Researcher: The surface this nanobody covers is a patch of loops, flanked by helix and strand residues, on a bacterial DM2 domain-containing protein.

The target sequence is: MAKTPTAAAAAPKTGGIHAPIQPSEDLAAIVGNDRLPRSEVIKKVWDYIKANNLQNPENKREIVADEKLKKIFGKDKVTMFEMNKHLAGHMKA

The starting nanobody is: QVQLVESGGALVQPGGSLRLSCAASGFTFGIISMRWYRQAPGKEREWVAGIWLEDGKTGYEDSVEGRFTISRDDARNTVYLQMNSLKPEDTAVYYCAALRRVSDEEISTYWGQGTQVTVSS

A model of the two together, with the target as the first chain:
């Protein structure tokens, strides 16, 4: 009997960077509730980080989480790579 | 533990100037940034200005850039916010905050009690 296929993590959706996503409630506090392309959501998060002076200039890979970002990251700081992983979990196609 | 005490808040007329002070005391080792926030009635607290202590880089929220200047006096463990060309929109309680690196994995934020700035004719 063939194994029940676990839908192994579905192949990544390959809609281009323009395919809209729905931000989670926590992410929406930063980027708004509108469906936006993933690239635009990431840009708005970086705009927020810069506008709130949350990137450590001595170590630019370090992003310090304020109250809103802590709801997304679950911790006081992240690297840029960690941040992208957390953001992906807050973007629904 | 870090204790922050703000001072200098006052009632001023539009176009006026104030200088706020924030004196840090207690265990101040590991502070990496000192920052000013403000909260107007019915609004969320918002970042206004900050200084990163290792390299001295400063930053400002767009509406205050060119009017406000953050500076520090390391000998007194004090940061200042010079506020010029004040507008009614600057009316708020101003809070000092310190970011302290506690470990490689932890940055704690400490807050002062706030000082009231009122800009009114």
């Amino acid at each position: 009997m063939a194994k029940t296929p676990t839908a192994a993590a579905a192949a990544p959706k390959t809609g281009g960077i323009h395919a809209p996503i729905q931000p989670s409630e926590d992410l929406a506090a930063i980027v708004g509730n509108d469906r936006l392309p993933r690239s635009e959501v990431i840009k708005k998060v970086w705009d927020y980080i810069k506008a709130n002076n949350l990137q450590n200039p001595e170590n630019k890979r370090e992003i310090v989480a304020d109250e809103k970002l802590k709801k997304i990251f679950g911790k006081d700081k992240v690297t840029m790579f960690e941040m992208n992983k957390h953001l992906a979990g807050h973007m629904k196609a | 533990q870090v204790q922050l005490v703000e001072s200098g808040g006052a009632l001023v007329q539009p176009g006026g100037s104030l200088r706020l002070s924030c004196a840090a005391s207690g265990f101040t080792f590991g502070i990496i940034s000192m920052r000013w926030y403000r909260q107007a009635p019915g609004k969320e607290r918002e970042w206004v200005a900050g200084i990163w202590l290792e390299d001295g880089k400063t930053g400002y929220e767009d509406s205050v850039e060119g009017r406000f200047t953050i500076s520090r006096d390391d000998a007194r463990n004090t940061v200042y916010l010079q506020m010029n060309s004040l507008k009614p929109e600057d009316t708020a309680v101003y809070y000092c905050a310190a970011l302290r690196r506690v470990s490689d994995e932890e940055i704690s934020t400490y807050w002062g009690q706030g000082t009231q700035v009122t800009v009114s004719s």

With each chain numbered sequentially, rather than by an antibody scheme, how do the two meet?

Modeller: All the structures and binding outcomes here are predictions, with no measured affinities behind them. The binder's R35 in CDR1, framework W47, and CDR2 residues including W52 cover the target stretch from A51 to E58. Framework E44 forms a salt bridge with target K68. CDR3 lies across the target's E62, V64, D76 and K77. This design is the current lead until a mutant scores above it.

Researcher: What do the binder substitutions E54A and L99D do?

Modeller: Predicted binding is greatly reduced. E54 in CDR2 rests against the like-charged target E58, and L99 in CDR3 grazes target V64. The mutant has no reliable modelled placement, so its contacts are unknown. Alanine should ease the repulsion, but a carboxylate beside valine may cost more.

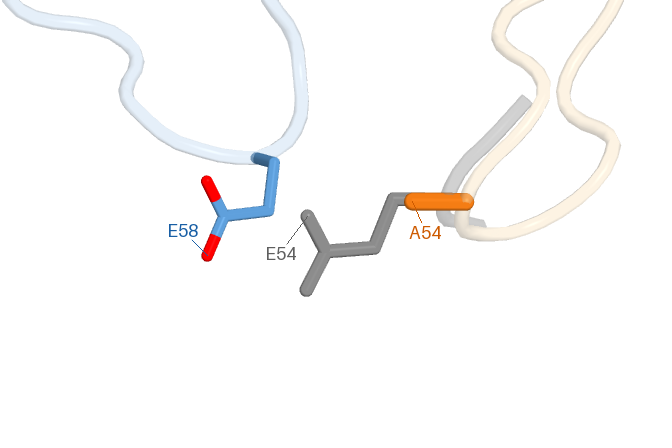
E54A is overlaid on the earlier pose near target E58, with the old side chain gray, the new one orange and target residues blue. These views use one predicted model apiece and draw its polar contacts as dashes; only those that persist from model to model count as bonds in the text.

Researcher: How about W52I with D104W?

Modeller: That mutant scores far below the current lead. W52 hydrogen-bonds to target N53 and also lies against Q55, N56 and P57, while D104 in CDR3 makes a backbone hydrogen bond to target K77. The new arrangement is uncertain. Isoleucine lacks the broad ring and its donor, though added bulk at 104 could also matter.

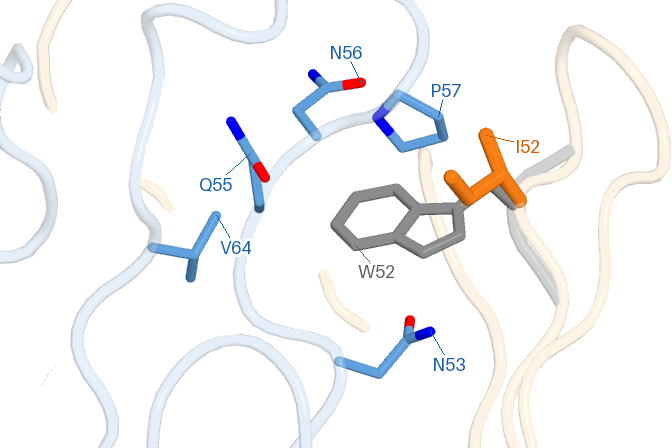
W52I is laid onto the earlier pose beside target N53, Q55, N56 and P57.

Researcher: And G59Q with E105Q?

Modeller: The pair is computed to be strongly unfavorable. G59 in CDR2 only brushes target N53, as E105 in CDR3 does target K77. Such light contacts don't explain the loss, and the mutant cannot be placed with confidence.

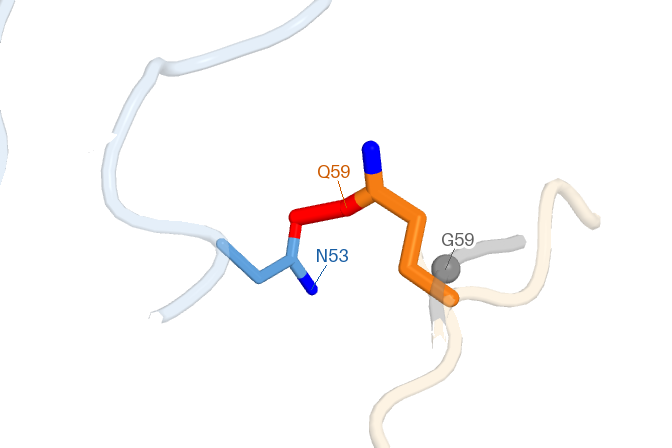
G59Q is shown with target N53.

Researcher: What happens with W52F and R101E?

Modeller: Predicted binding is sharply reduced, with no dependable complex. Phenylalanine stays aromatic but cannot make tryptophan's hydrogen bond to target N53. R101 in CDR3 forms a salt bridge with target E62, which glutamate would probably repel, even if it suits the nearby target K77.

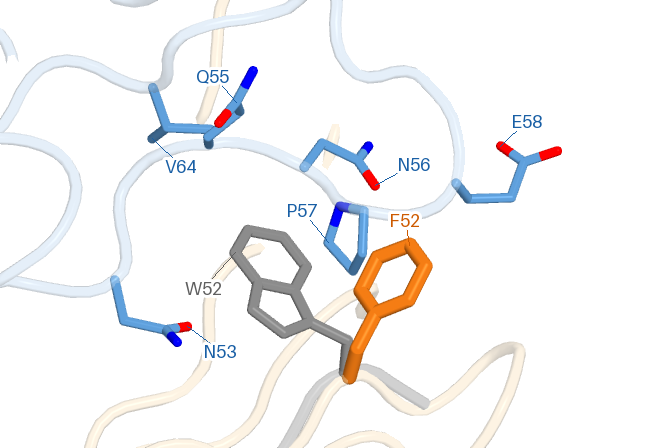
W52F is superimposed on the earlier pose among target N53, Q55, N56 and P57.

Researcher: Where does R35K with I107R rank?

Modeller: It scores far below the current lead. R35 hydrogen-bonds to the backbone of target N52 and N53, and I107 in CDR3 nestles against target V64 and K77. No convincing pose emerges. Lysine may not reproduce arginine's spread of donors, and arginine at 107 would bring charge to a nonpolar contact.

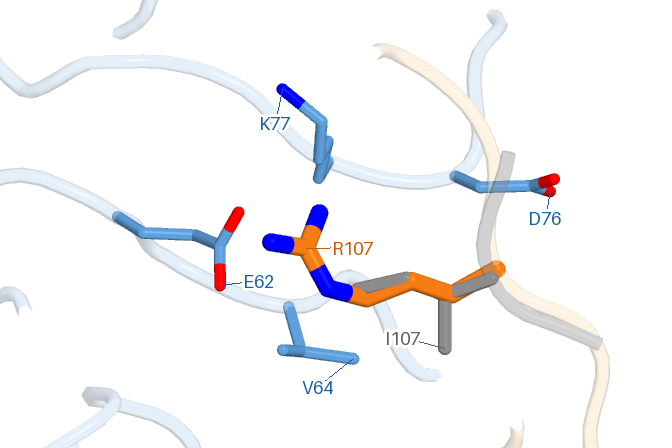
I107R is overlaid on the earlier pose with target E62, V64, D76 and K77.

Researcher: What about E54N plus E105R?

Modeller: Predicted binding is reduced. Asparagine removes the acid next to target E58, but arginine replaces a glutamate at the edge of target K77. One repulsion may be traded for another, although the mutant's geometry is too uncertain to tell.

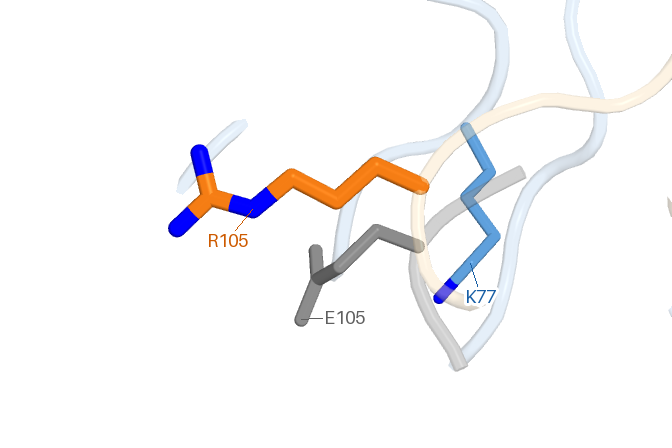
E105R appears beside target K77.

Researcher: Suppose E54T comes with I107K.

Modeller: That is computed to be highly unfavorable, and the binding mode is unresolved. Threonine also removes the charge near target E58, while lysine replaces the hydrocarbon against target V64 and K77. A positive charge so close to K77 is a plausible cause, but neither substitution is isolated.

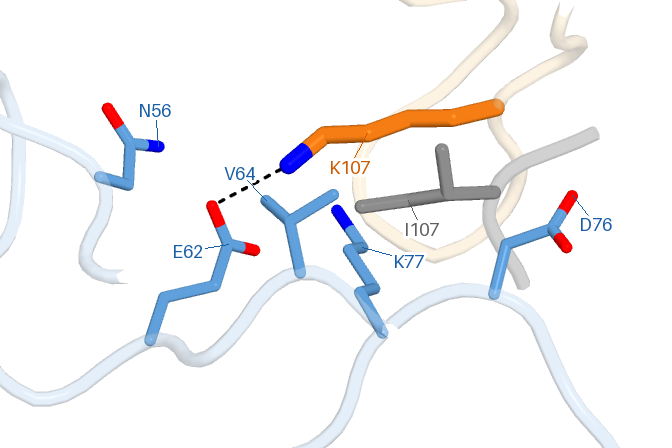
I107K is shown among target N56, E62, V64, D76 and K77.

Researcher: How does R35S with E106K fare?

Modeller: It scores far below the current lead and has no trustworthy pose. E106 in CDR3 sits near target D76, so lysine looks electrostatically sensible. Serine, however, is probably too short to replace the bonds from R35 to the target backbone.

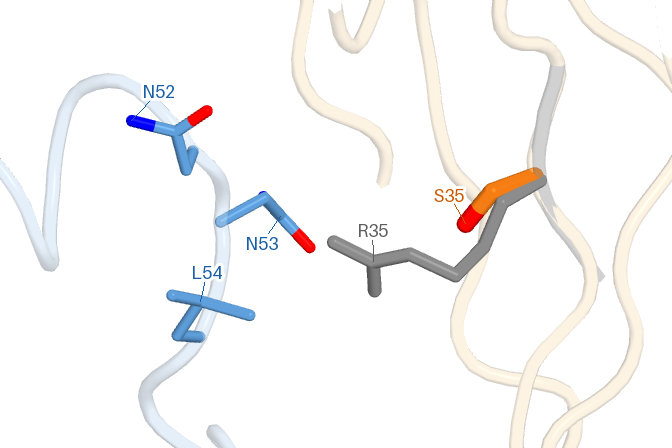
R35S is laid onto the earlier pose by target N52, N53 and L54.

Researcher: And E106D with S108K?

Modeller: Predicted binding is improved, and this mutant becomes the current lead. D106 remains an acid near target D76, but CDR3 position 108 goes from no steady contact to a salt bridge with that aspartate. The like-charge approach of binder R101 to target K77 also disappears. The new bridge is a likely contributor, though the shorter acid may help too.

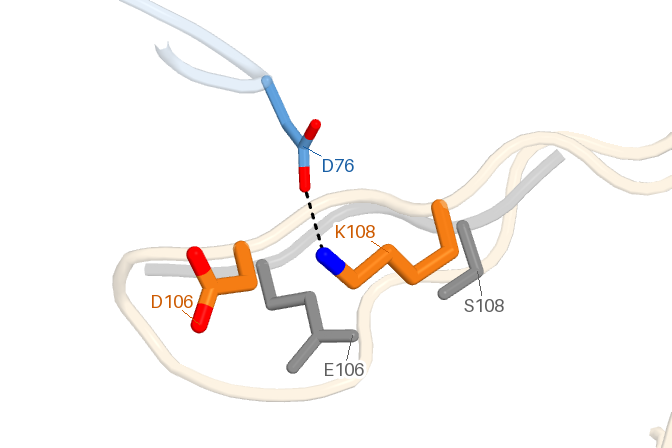
E106D and S108K are shown with target D76.

Researcher: On that background, what do R35Y and I107Y give?

Modeller: Greatly reduced predicted binding, without a settled placement. One tyrosine replaces the arginine bonded to target N52 and N53, and the other replaces the isoleucine against target V64 and K77. A rigid ring may fit poorly at either site.

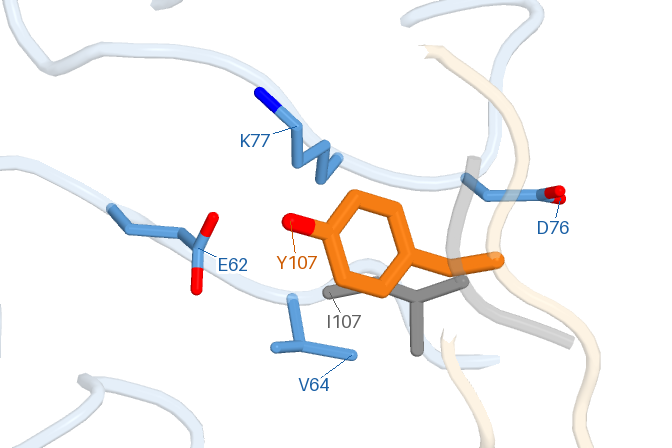
I107Y is superimposed on the earlier pose near target E62, V64, D76 and K77.

Researcher: What of E105D with I107L?

Modeller: The mutant scores below the current lead. D105 turns a glancing contact with target K77 into a salt bridge, and leucine meets target V64 and K77 as isoleucine does. These contacts don't account for the decline.

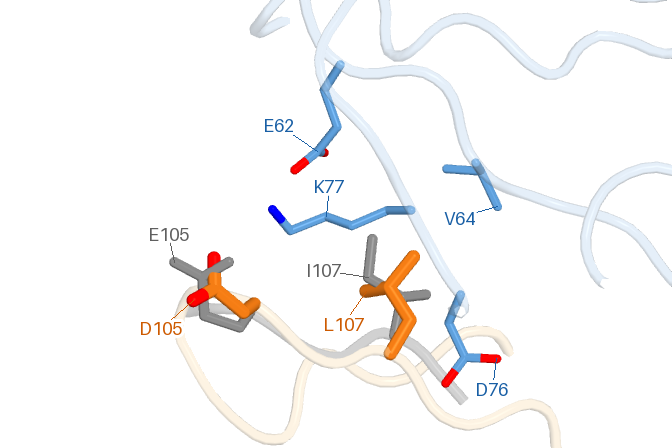
I107L and E105D appear with target E62, V64, D76 and K77.

Researcher: How do K57F and I107K compare?

Modeller: They are computed to be strongly unfavorable. K57 in CDR2 leans on target P57, which a phenyl ring could in principle do too, but no reliable pose shows it. Lysine at 107 is again suspect, since it would put charge beside target V64 and K77.

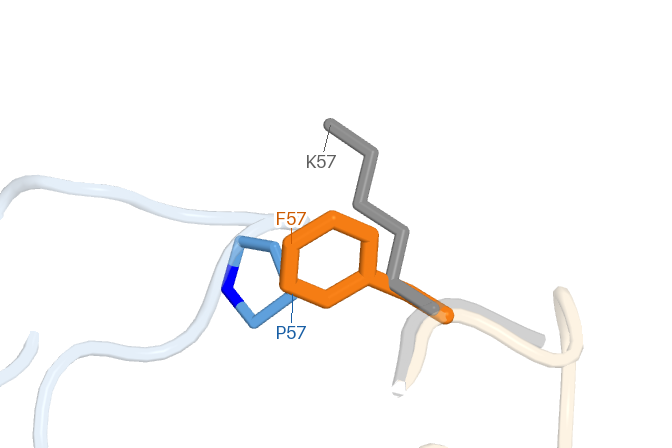
K57F is overlaid on the earlier pose next to target P57.

Researcher: What about E54D with T109F?

Modeller: This mutant scores above the current lead and replaces it. The shorter D54 draws back from target E58. In CDR3, T109 has no lasting contact, whereas F109 lies against target V64 and D66. Binder R35 gains a hydrogen bond to target N53, though R101 again approaches target K77. Extra nonpolar burial and less acid repulsion may both contribute.

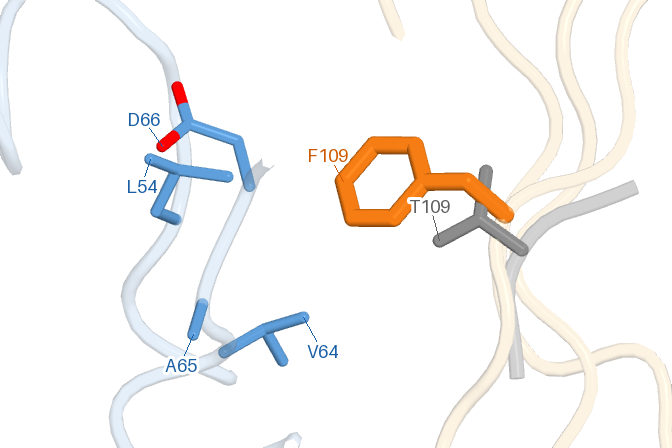
T109F is shown with target L54, V64, A65 and D66.

Researcher: From there, what do K57F and R101K do?

Modeller: Predicted binding is reduced by a wide margin, and the new contacts are undetermined. Lysine keeps the charge that pairs with target E62, so arginine's reach or shape may matter at 101. Alternatively, phenylalanine may be a poor partner for target P57, as both mutants carrying it lose heavily.

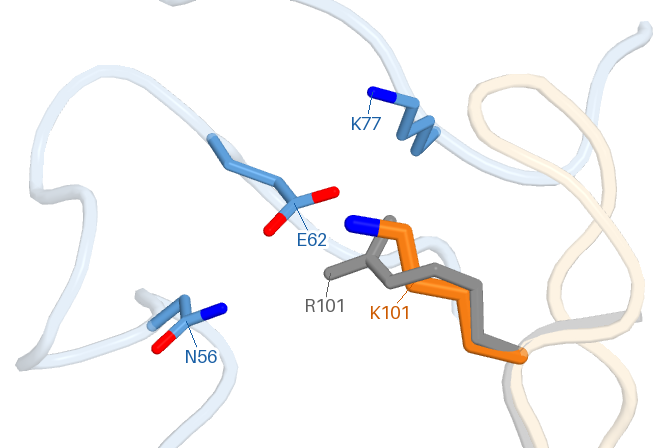
R101K appears among target N56, E62 and K77.

Researcher: And I107L with F109P?

Modeller: That pair scores far below the current lead, with no credible complex. In the lead, I107 makes a backbone hydrogen bond to target D76, and F109 covers target V64 and D66. Proline removes the aromatic ring and restricts the backbone, possibly disturbing that neighbouring bond.

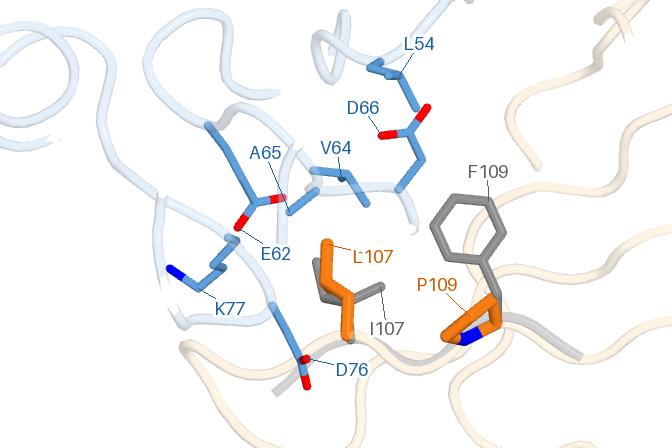
I107L and F109P are laid onto the earlier pose by target V64, D66, D76 and K77.

Researcher: How does D106R with I107L fare?

Modeller: It is computed to be favorable and becomes the current lead. R106 turns a like-charge encounter with target D76 into a salt bridge. L107 keeps isoleucine's contacts and backbone bond, and now also presses against D76. Binder K108 loses its bridge to that aspartate, and R35 its extra bond to target N53. Since I107L also occurs in losing mutants, the charge reversal seems the likelier benefit, although it is not isolated.

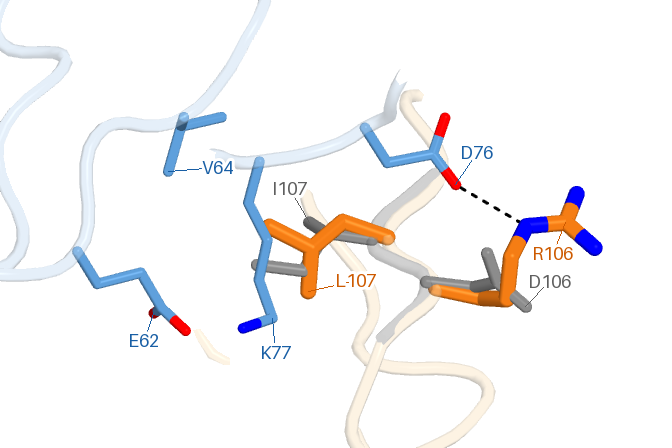
I107L and D106R are shown with target E62, V64, D76 and K77.

Researcher: What happens with E105R and R106A?

Modeller: Predicted binding is greatly reduced. In the current lead, E105 pairs with target K77 and R106 with target D76. Both salt bridges give way to faint contacts. This suggests that the placement of each charge matters, with an arginine one position over being no substitute.

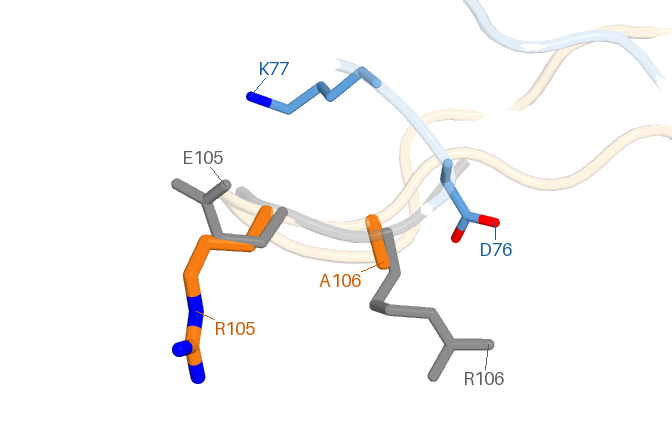
R106A and E105R appear beside target D76 and K77.

Researcher: Where does L107F with F109Y rank?

Modeller: It scores far below the current lead. F107 keeps leucine's partners, Y109 touches target A65 and D66 instead of V64 and D66, and binder D55 gains contact with target E58. Crowding or poorer coverage of V64 may be responsible, but these modest shifts don't fully explain so large a drop.

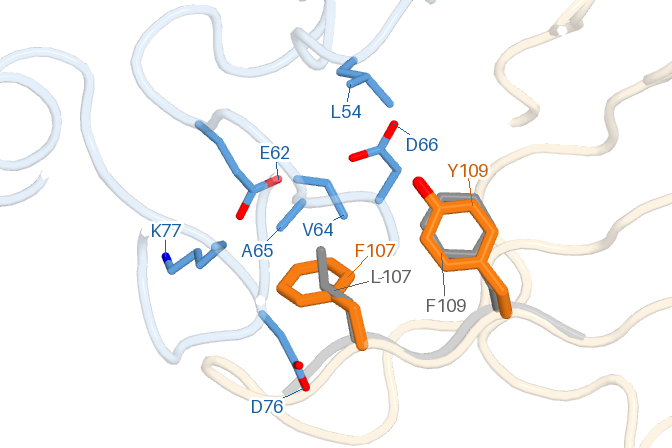
L107F and F109Y are shown among target V64, A65, D66, D76 and K77.

Researcher: What about R35D with W52Y?

Modeller: The combination is computed to be highly unfavorable, and its pose is uncertain. Both original residues hydrogen-bond to target N53. Aspartate cannot donate to backbone carbonyls as arginine does, and tyrosine offers a smaller ring with a differently placed donor, so either could loosen that grip.

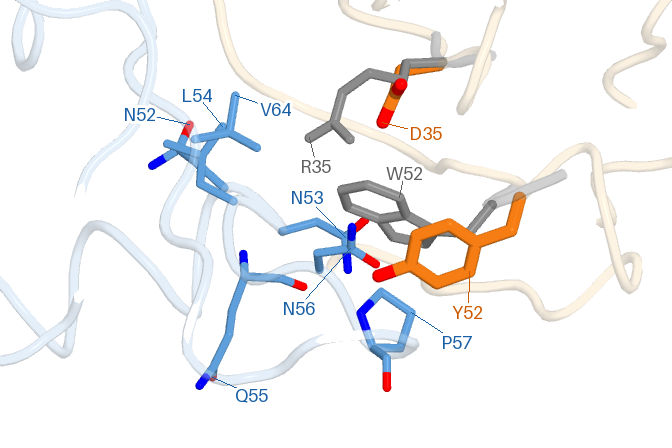
W52Y and R35D are overlaid on the earlier pose near target N52, N53, Q55, N56 and P57.

Researcher: Which design ranks highest overall?

Modeller: The one carrying E54D, E106R, I107L, S108K and T109F relative to the start. It scores far above the starting design in predicted binding, and its interface is modelled with confidence.

Its sequence is: QVQLVESGGALVQPGGSLRLSCAASGFTFGIISMRWYRQAPGKEREWVAGIWLDDGKTGYEDSVEGRFTISRDDARNTVYLQMNSLKPEDTAVYYCAALRRVSDERLKFYWGQGTQVTVSS

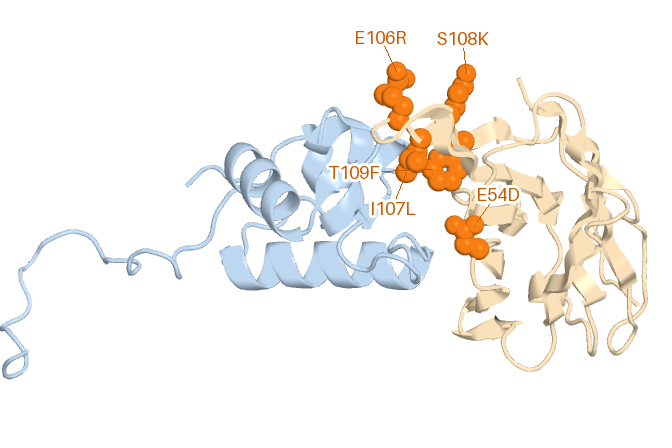
The whole final complex shows the target in pale blue and the binder in pale orange, with side chains that differ from the start as orange spheres.

Researcher: So what does this target want from a binder?

Modeller: Around target N52 to P57, the predictions favor hydrogen-bond donors and broad aromatic surfaces, supplied by binder R35, W47 and W52, with K57 against the proline. Every mutant that replaces R35 or W52 loses heavily, though always alongside another substitution.

They also favor charges matched site by site: binder R101 to target E62, E105 to target K77, R106 to target D76, and the unvaried E44 to target K68. Over target V64, the preferred binder residues are leucine at 99, leucine or isoleucine at 107 and phenylalanine at 109. Beside target E58, the best design has a short aspartate at 54.

The predictions argue against charged or aromatic side chains at binder position 107, proline or tyrosine at 109, arginine at 105 and an acid at 99 or 101. Because the substitutions come in pairs, each preference is an inference about one part of a combined effect.